Side-chain edits in a minibinder against GTNG_1419

The target was the UPF0346 protein GTNG_1419 from Geobacillus thermodenitrificans.

Target sequence: MEKSFYRYLLRFRHGYEEDPVVRFANGAYDDHGFPKGSADYEELSGYLELNGDYLESMVIFDELWEQFLHET

Starting binder sequence: PPASREEREAMAQRLRELAEEEARRAGLPDAMSEQSYRYLDKIRQKLLAVPDEDLEALYEKYEAIVLDRIARRKVMREREEAREREEGGAGRRQ

Backbone model:
């Protein structure tokens, strides 16, 4: 059963406003162009590199991606 | 004077060649996926459309992003290869 990174990310919307992960989650939620159905690392990372003003660092994305892959 | 379409196309081509060359140097010969070329085409479209005042800054931003992208993929590939060696990963044949 394939999961969605977007749905995983949205779990973090309700934490500290200054937390970069929370800001990432809320930024992606407000971003109409976010590829919500993607499970492809290269597609997601490329999108965020070009359009992810709300993401402070790609390291944050990489860490969340690794967590997403290991969640059961 | 404003950069011509030909100059902007050359900038985009330079970024594509950079991505291809750096992937090759990093030992990632099949790293240029369909998504990678769609990504480079989006970069090309933005370079063609950006106001001339912003062109150099945007090019430099994309150059840094392309290099960082390749460096990050190399690290992730090396981590995967390390896991594979511990589990008896497939060896490459010439």
């Amino acid at each position: 059963m394939e999961k969605s990174f977007y749905r995983y990310l949205l779990r973090f919307r309700h934490g500290y406003e200054e937390d970069p992960v929370v800001r990432f989650a809320n930024g992606a939620y407000d971003d109409h162009g976010f590829p919500k159905g993607s499970a492809d690392y290269e597609e997601l990372s490329g999108y965020l590199e070009l359009n992810g003003d709300y993401l402070e660092s790609m390291v944050i994305f990489d860490e969340l991606w690794e967590q997403f892959l290991h969640e059961t | 004077p404003p950069a011509s379409r030909e100059e902007r196309e050359a900038m985009a081509q330079r970024l594509r060649e950079l991505a291809e060359e750096e992937a090759r140097r990093a030992g990632l010969p099949d790293a240029m996926s369909e998504q990678s070329y769609r990504y480079l085409d989006k970069i090309r479209q933005k370079l063609l459309a950006v106001p001339d005042e912003d062109l150099e800054a945007l090019y430099e931003k994309y150059e840094a992003i392309v290099l960082d992208r390749i460096a990050r993929r190399k690290v992730m590939r090396e981590r995967e290869e390390a896991r594979e060696r511990e589990e008896g990963g497939a060896g490459r044949r010439q």

All structures and changes in binding described here were computed, not measured.

Round 1 changed binder glutamine 35, in helix 2, to arginine. The glutamine had hydrogen-bonded to target Asp40 and rested against Glu43. Predicted affinity improved, and this design became the running best. Arg35 lay against target Glu42 and formed a salt bridge with Asp40, suggesting that positive charge suited this acidic patch.

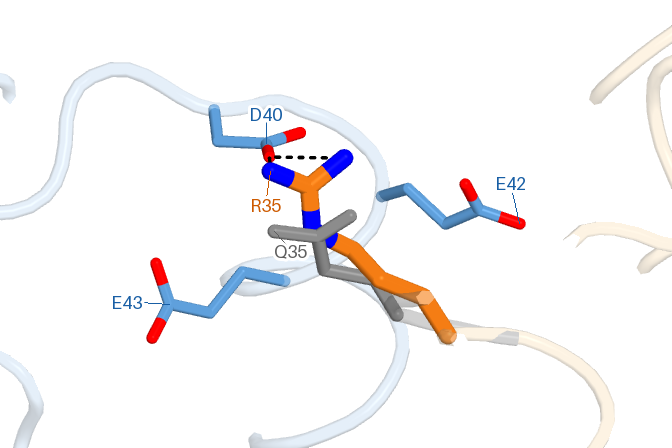
Binder glutamine 35 (gray) to arginine (orange), with target Asp40, Glu42 and Glu43 (blue). Here and below, any dashes link polar atoms that lie close in one sampled model; the text counts only contacts that most of the models share.

Round 2 changed binder arginine 69, in helix 3, to lysine. The arginine had formed salt bridges with target Glu42 and Glu49. Predicted binding moved in neither direction, and the edit was dropped. Lysine kept those bridges, so either cation apparently served.

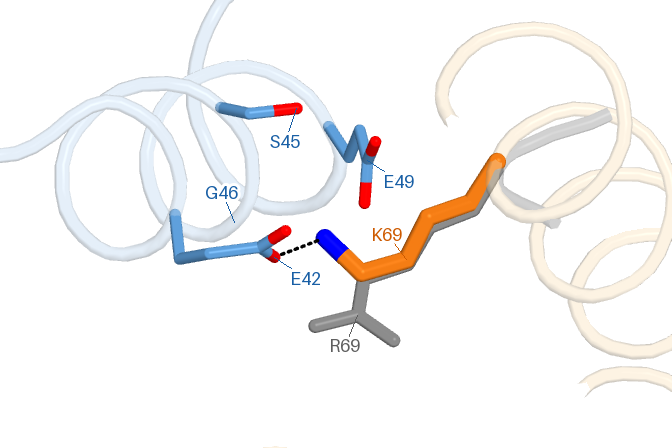
Binder arginine 69 to lysine, with target Glu42 and Glu49.

Round 3 changed binder arginine 35 to glutamine, serine 36 to glycine, and arginines 69 and 79 to lysine. Ser36 had lacked stable contacts, while the arginines had paired with target Asp40, Glu42 and Glu49, and Glu63, respectively. Modelled binding was on par with the running best, which stood. Lys69 preserved its salt bridges, but those at 35 and 79 vanished. The contacts did not explain why this cost nothing.

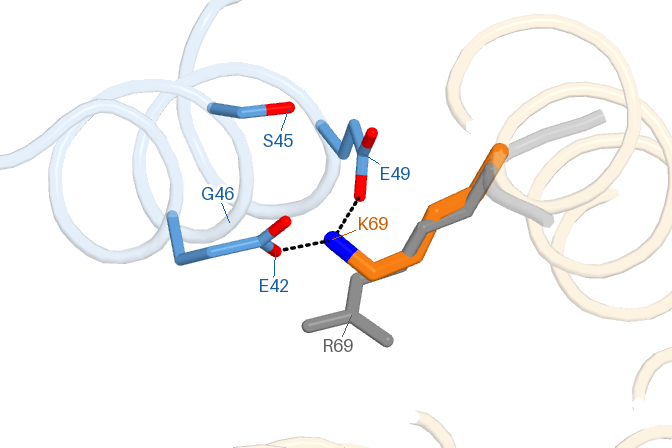
Binder arginine 69 to lysine, with target Glu42, Ser45 and Glu49.

Round 4 changed binder lysine 42, which lay against target Leu50 from helix 2, to leucine. On balance, computed binding was unaffected, and lysine stayed. Leucine also touched Leu50, probably offering much the same nonpolar surface as the stem of lysine.

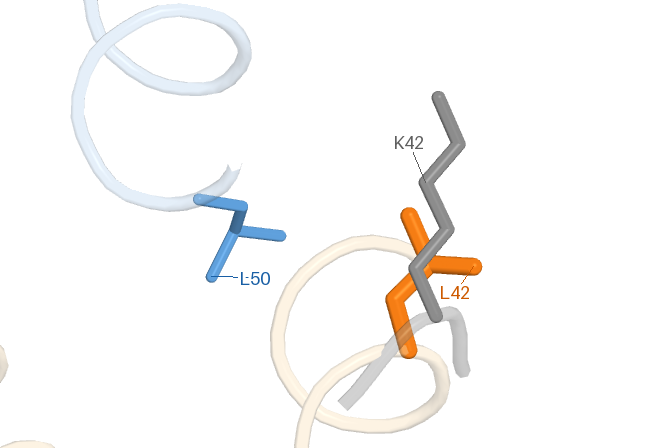
Binder lysine 42 to leucine, with target Leu50.

Round 5 changed binder isoleucine 65, in helix 3, to serine. The isoleucine had rested against target Glu49. The edit was predicted to make the binder a far looser partner and was discarded. No reliable bound arrangement emerged, so the loss of nonpolar bulk was only a possible explanation.

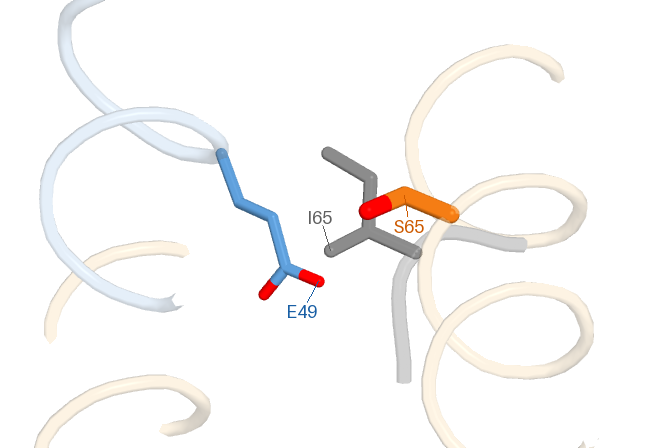
Binder isoleucine 65 to serine, with target Glu49.

Round 6 changed binder arginine 35 to glutamine and aspartate 52 to serine. Arg35 had paired with target Asp40, while binder Asp52, in helix 3, had no lasting target contact. Predicted affinity was maintained, and neither edit was kept. Gln35 hydrogen-bonded to Asp40, and Ser52 stayed unengaged. New contacts elsewhere, including binder Arg83 with target Leu69, may have offset the lost charge pairing.

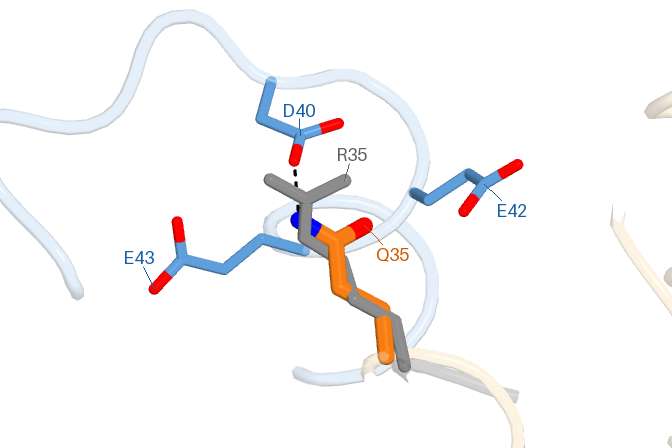
Binder arginine 35 to glutamine, with target Asp40, Glu42 and Glu43.

Round 7 changed binder lysine 42 to glutamate and arginine 69 to histidine. The lysine had touched target Leu50, and the arginine had bridged target Glu42 and Glu49. Predicted binding moved downward, and the pair was discarded. The new glutamate kept the Leu50 contact and hydrogen-bonded to target Asn51, while His69 hydrogen-bonded to Glu49. Losing the salt bridges at 69 may have hurt in this setting, though the edits were not separated.

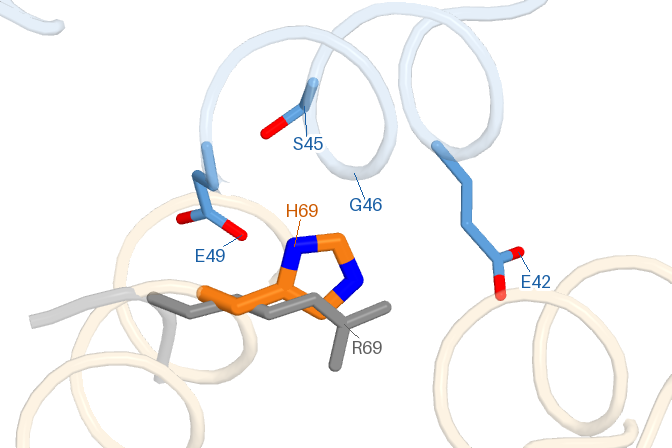
Binder arginine 69 to histidine, with target Glu42, Ser45 and Glu49.

Round 8 changed binder serine 33 to asparagine, arginine 35 to glutamine, tyrosine 39 to tryptophan and arginine 69 to histidine. Ser33, in a loop, had lacked a stable partner, and the arginines had bridged target Asp40, Glu42 and Glu49. Tyr39, in helix 2, had covered target Gly46, Glu49 and Leu50 and hydrogen-bonded to Glu49. Modelled binding was far better than that of the running best, and all four edits were carried forward.

Trp39 kept the tyrosine's contacts and added a hydrogen bond to the backbone of target Gly46. Asn33, Gln35 and His69 hydrogen-bonded to target Glu42, Asp40 and Glu49, respectively. Glycine leaves room on a helix surface, which the larger ring plausibly filled, but no single edit could be credited.

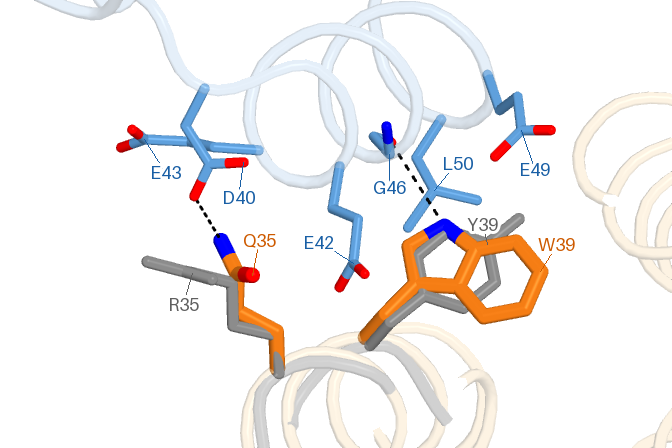
Binder tyrosine 39 to tryptophan and arginine 35 to glutamine, with target Asp40, Gly46, Glu49 and Leu50.

Round 9 changed binder lysine 42, by then only grazing target Leu50, to glutamate. The net result was slightly improved predicted binding, and the edit was kept. The glutamate lay against Leu50 and hydrogen-bonded to target Asn51, which may have supplied the small gain, although binder Gln35 lost its bond to target Asp40.

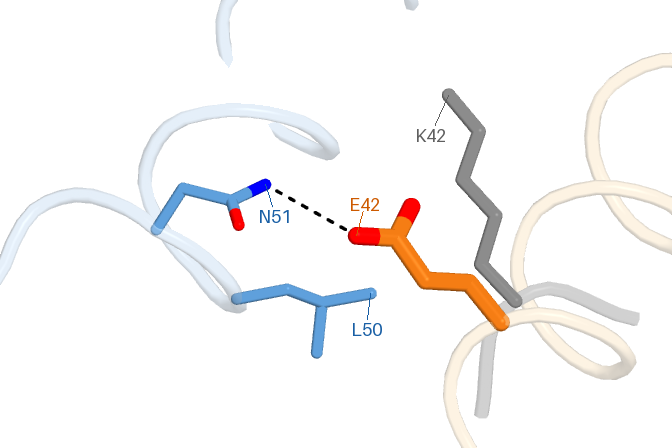
Binder lysine 42 to glutamate, with target Leu50 and Asn51.

Round 10 changed binder glutamate 42, the partner of target Leu50 and Asn51, to glutamine. The edited binder was expected to be an essentially unchanged partner, and glutamate stayed. Glutamine touched Leu50 without bonding to Asn51, implying that this hydrogen bond was worth little.

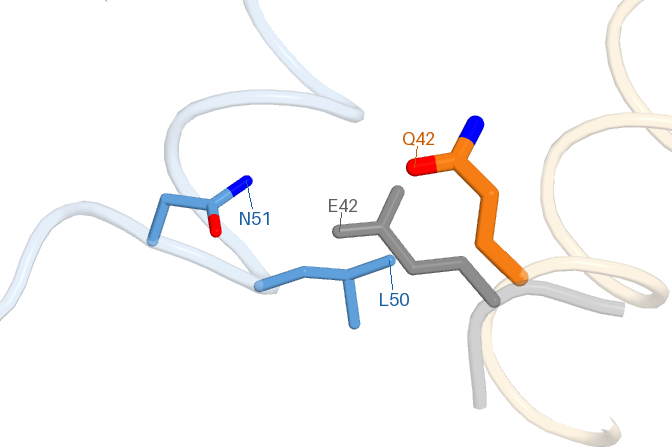
Binder glutamate 42 to glutamine, with target Leu50 and Asn51.

Round 11 changed binder glutamate 42 to glutamine and arginine 73, in helix 3, to histidine. The glutamate had contacted target Leu50 and Asn51, and the arginine had formed a salt bridge with target Glu42. Computed affinity was maintained, and neither edit was adopted. Binder Gln42 again kept only Leu50. His73 hydrogen-bonded to target Glu42 and leaned against Tyr41, perhaps compensating for the bridge.

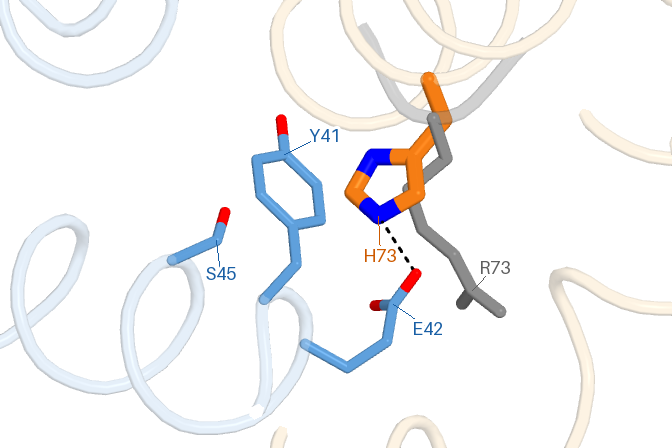
Binder arginine 73 to histidine, with target Tyr41 and Glu42.

Round 12 changed binder isoleucine 65 to lysine and methionine 76 to alanine, both in helix 3. Ile65 had touched target Glu49, and Met76 had spanned target Tyr41, Asp62, Trp65 and Glu66. Predicted binding fell sharply, and the pair was rejected. Lys65 hydrogen-bonded to the Glu49 backbone, while Ala76 reached only Tyr41. Lost packing at either position could have been responsible.

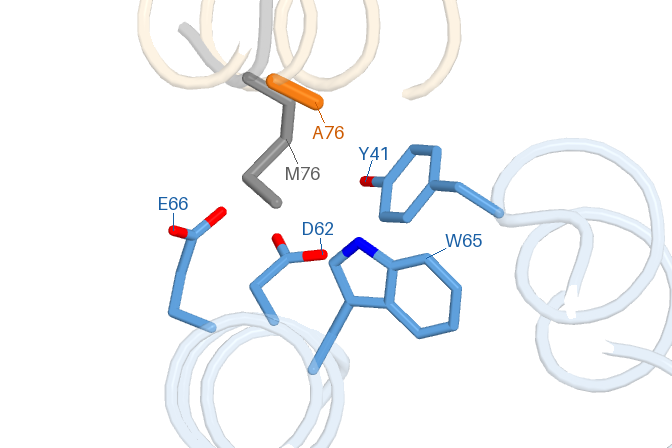
Binder methionine 76 to alanine, with target Tyr41, Asp62, Trp65 and Glu66.

Round 13 changed binder histidine 69, which touched and hydrogen-bonded to target Glu49, to asparagine. Modelled binding was worse than that of the running best, so histidine stayed. Asn69 made the same contacts, but binder Trp39 lost its hold on Glu49, and binder Asp68 came close to that like charge. The histidine ring may have supported the surrounding arrangement better than the small amide.

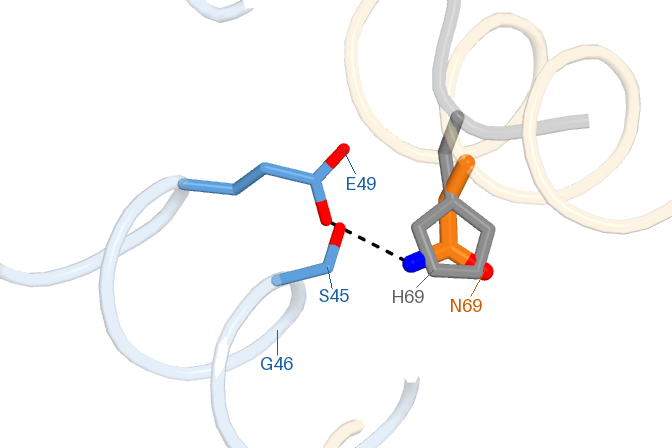
Binder histidine 69 to asparagine, with target Ser45, Gly46 and Glu49.

Round 14 changed binder isoleucine 65, still resting against target Glu49, to threonine. Overall, predicted binding was unaffected, and isoleucine was retained. Threonine preserved the contact, and binder Lys61 gained a salt bridge with target Asp53. Like isoleucine, and unlike serine or lysine, threonine branches at its beta carbon, suggesting that shape mattered here.

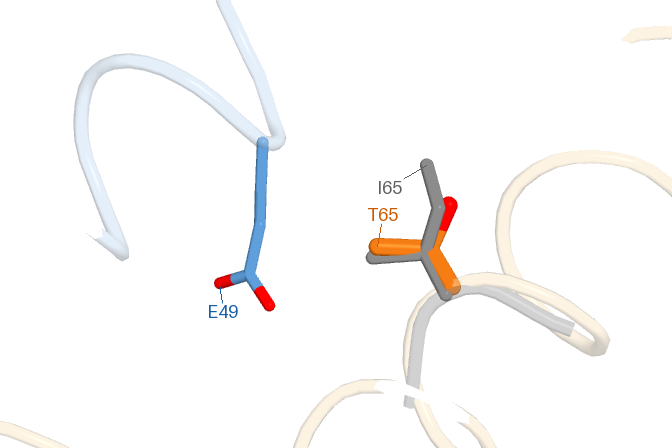
Binder isoleucine 65 to threonine, with target Glu49.

Round 15 changed binder alanine 31 to leucine and arginine 73 to histidine. Ala31, in the loop, had made no consistent contact, and Arg73 had paired with target Glu42. The edits were predicted to give a slightly tighter partner, and both were carried forward. Leu31 only brushed target Glu42, His73 settled against target Tyr41, and binder Gln35 regained its bond to target Asp40. These shifts may have helped, but neither edit was tested alone.

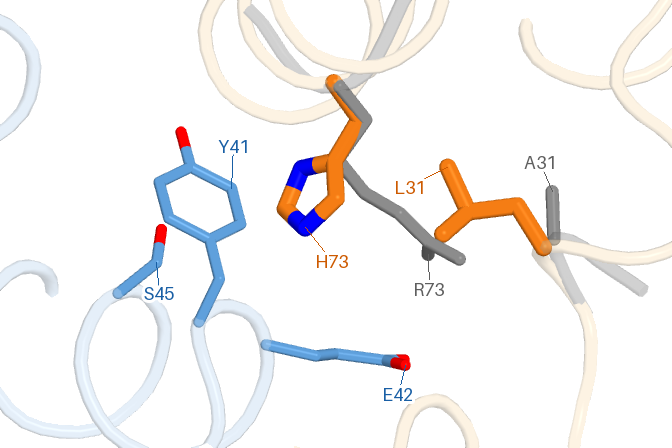
Binder arginine 73 to histidine and alanine 31 to leucine, with target Tyr41, Glu42 and Ser45.

Round 16 changed binder arginine 25 to lysine, asparagine 33 to serine, glutamate 42 to glutamine and histidine 73 to arginine. Arg25, in helix 1, had no stable target partner. The others had contacted target Glu42, Leu50 and Asn51, and Tyr41, respectively. Predicted affinity worsened, and the set was dropped. Lys25 stayed unengaged, Ser33 hydrogen-bonded to target Glu42, and Arg73 formed a salt bridge with it. The edited residues let go of Asn51 and Tyr41, and binder Tyr62 left Leu50, so small losses may have accumulated.

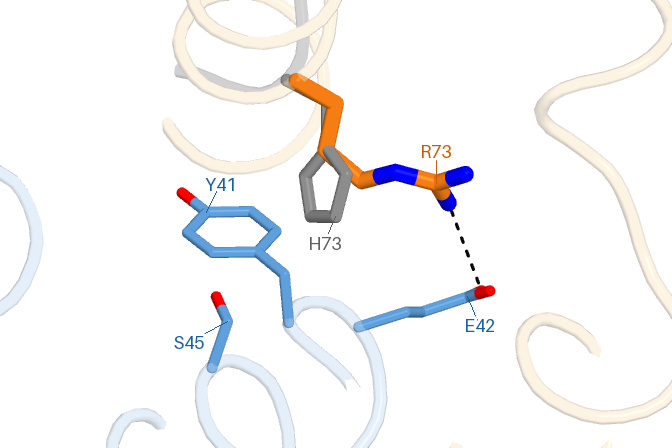
Binder histidine 73 to arginine, with target Tyr41 and Glu42.

Round 17 changed binder glutamine 13 to arginine, tryptophan 39 to phenylalanine, histidine 69 to arginine and glutamate 86 to arginine. Trp39 had hydrogen-bonded to target Gly46 and Glu49, and His69 to Glu49, while positions 13 and 86 had lacked lasting contacts. Computed binding moved steeply downward, and no edit was kept. Phe39 still covered target Gly46 and Leu50, but its ring had no hydrogen-bond donor. Arg69 paired with target Glu42 instead of Glu49, and the other new arginines stayed unengaged. Releasing Glu49 and the Gly46 backbone was a likely cause, although no edit was isolated.

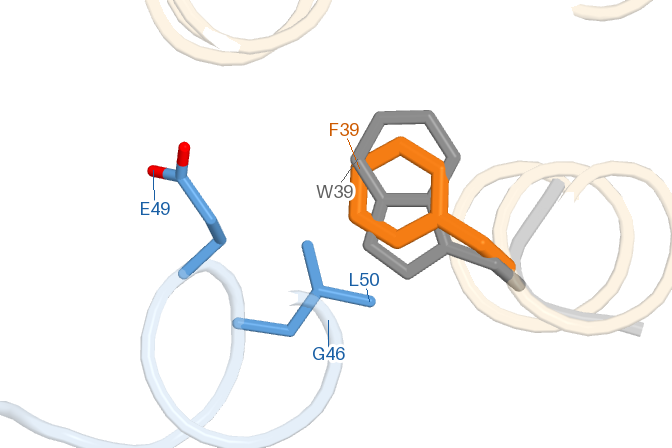
Binder tryptophan 39 to phenylalanine, with target Gly46, Glu49 and Leu50.

Round 18 changed binder arginine 79, in helix 3, to lysine. The arginine had formed a salt bridge with target Glu63 and touched Glu66. In sum, predicted binding was unaffected, and arginine stayed. Lysine lost the bridge and only skimmed Glu66, suggesting that this charge pair contributed little.

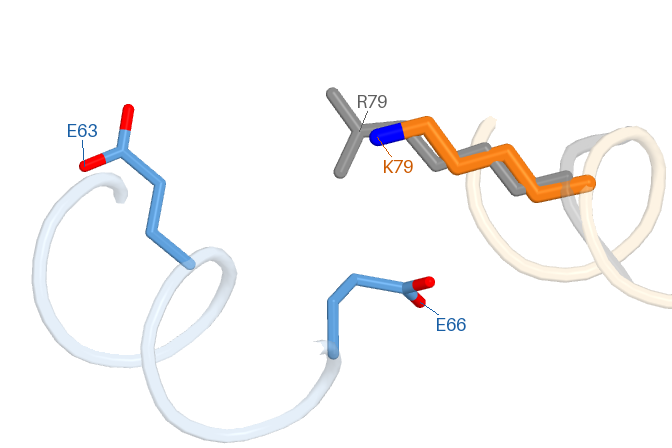
Binder arginine 79 to lysine, with target Glu63 and Glu66.

The best design overall came from round 15 and differed from the start by Leu31, Asn33, Trp39, Glu42, His69 and His73. It was predicted to bind far better than the starting binder, and its interface was modelled with confidence.

Final binder sequence: PPASREEREAMAQRLRELAEEEARRAGLPDLMNEQSYRWLDEIRQKLLAVPDEDLEALYEKYEAIVLDHIARHKVMREREEAREREEGGAGRRQ

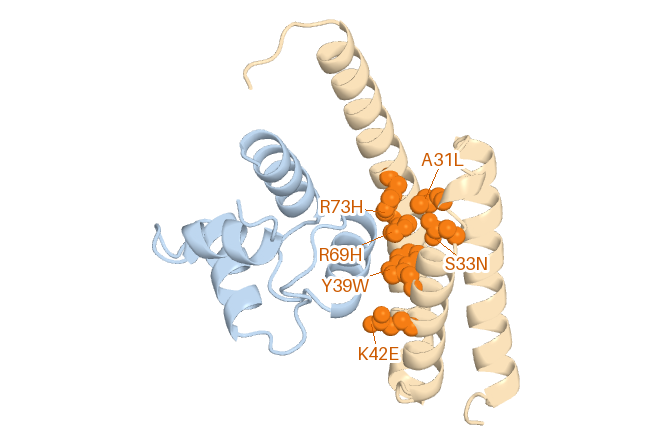
The final complex, with the target pale blue, the binder pale orange and side chains that differ from the start as orange spheres.

Against this target, the predictions favored close packing and hydrogen bonding around its Gly46, Glu49 and Leu50. On the binder, that meant a large aromatic hydrogen-bond donor at 39, with tryptophan there and histidine at 69 in the best combination, and a beta-branched residue at 65. Binder Met76 and His73 covered the patch around target Tyr41, while polar residues at 33, 35 and 36 met target Asp40 and Glu42. Binder Arg72 bridged target Glu49 and Asp62 but was never varied. Binder position 42 was tolerant, with a slight preference for glutamate over lysine, and 79 accepted either arginine or lysine.

The predictions disfavored serine at binder position 65 and asparagine at 69, as well as the combinations that put lysine at 65 with alanine at 76, phenylalanine at 39, or histidine at 69 without Trp39. Although the target surface was acidic, several salt bridges proved dispensable, and added positive charge was no dependable route to better predicted binding.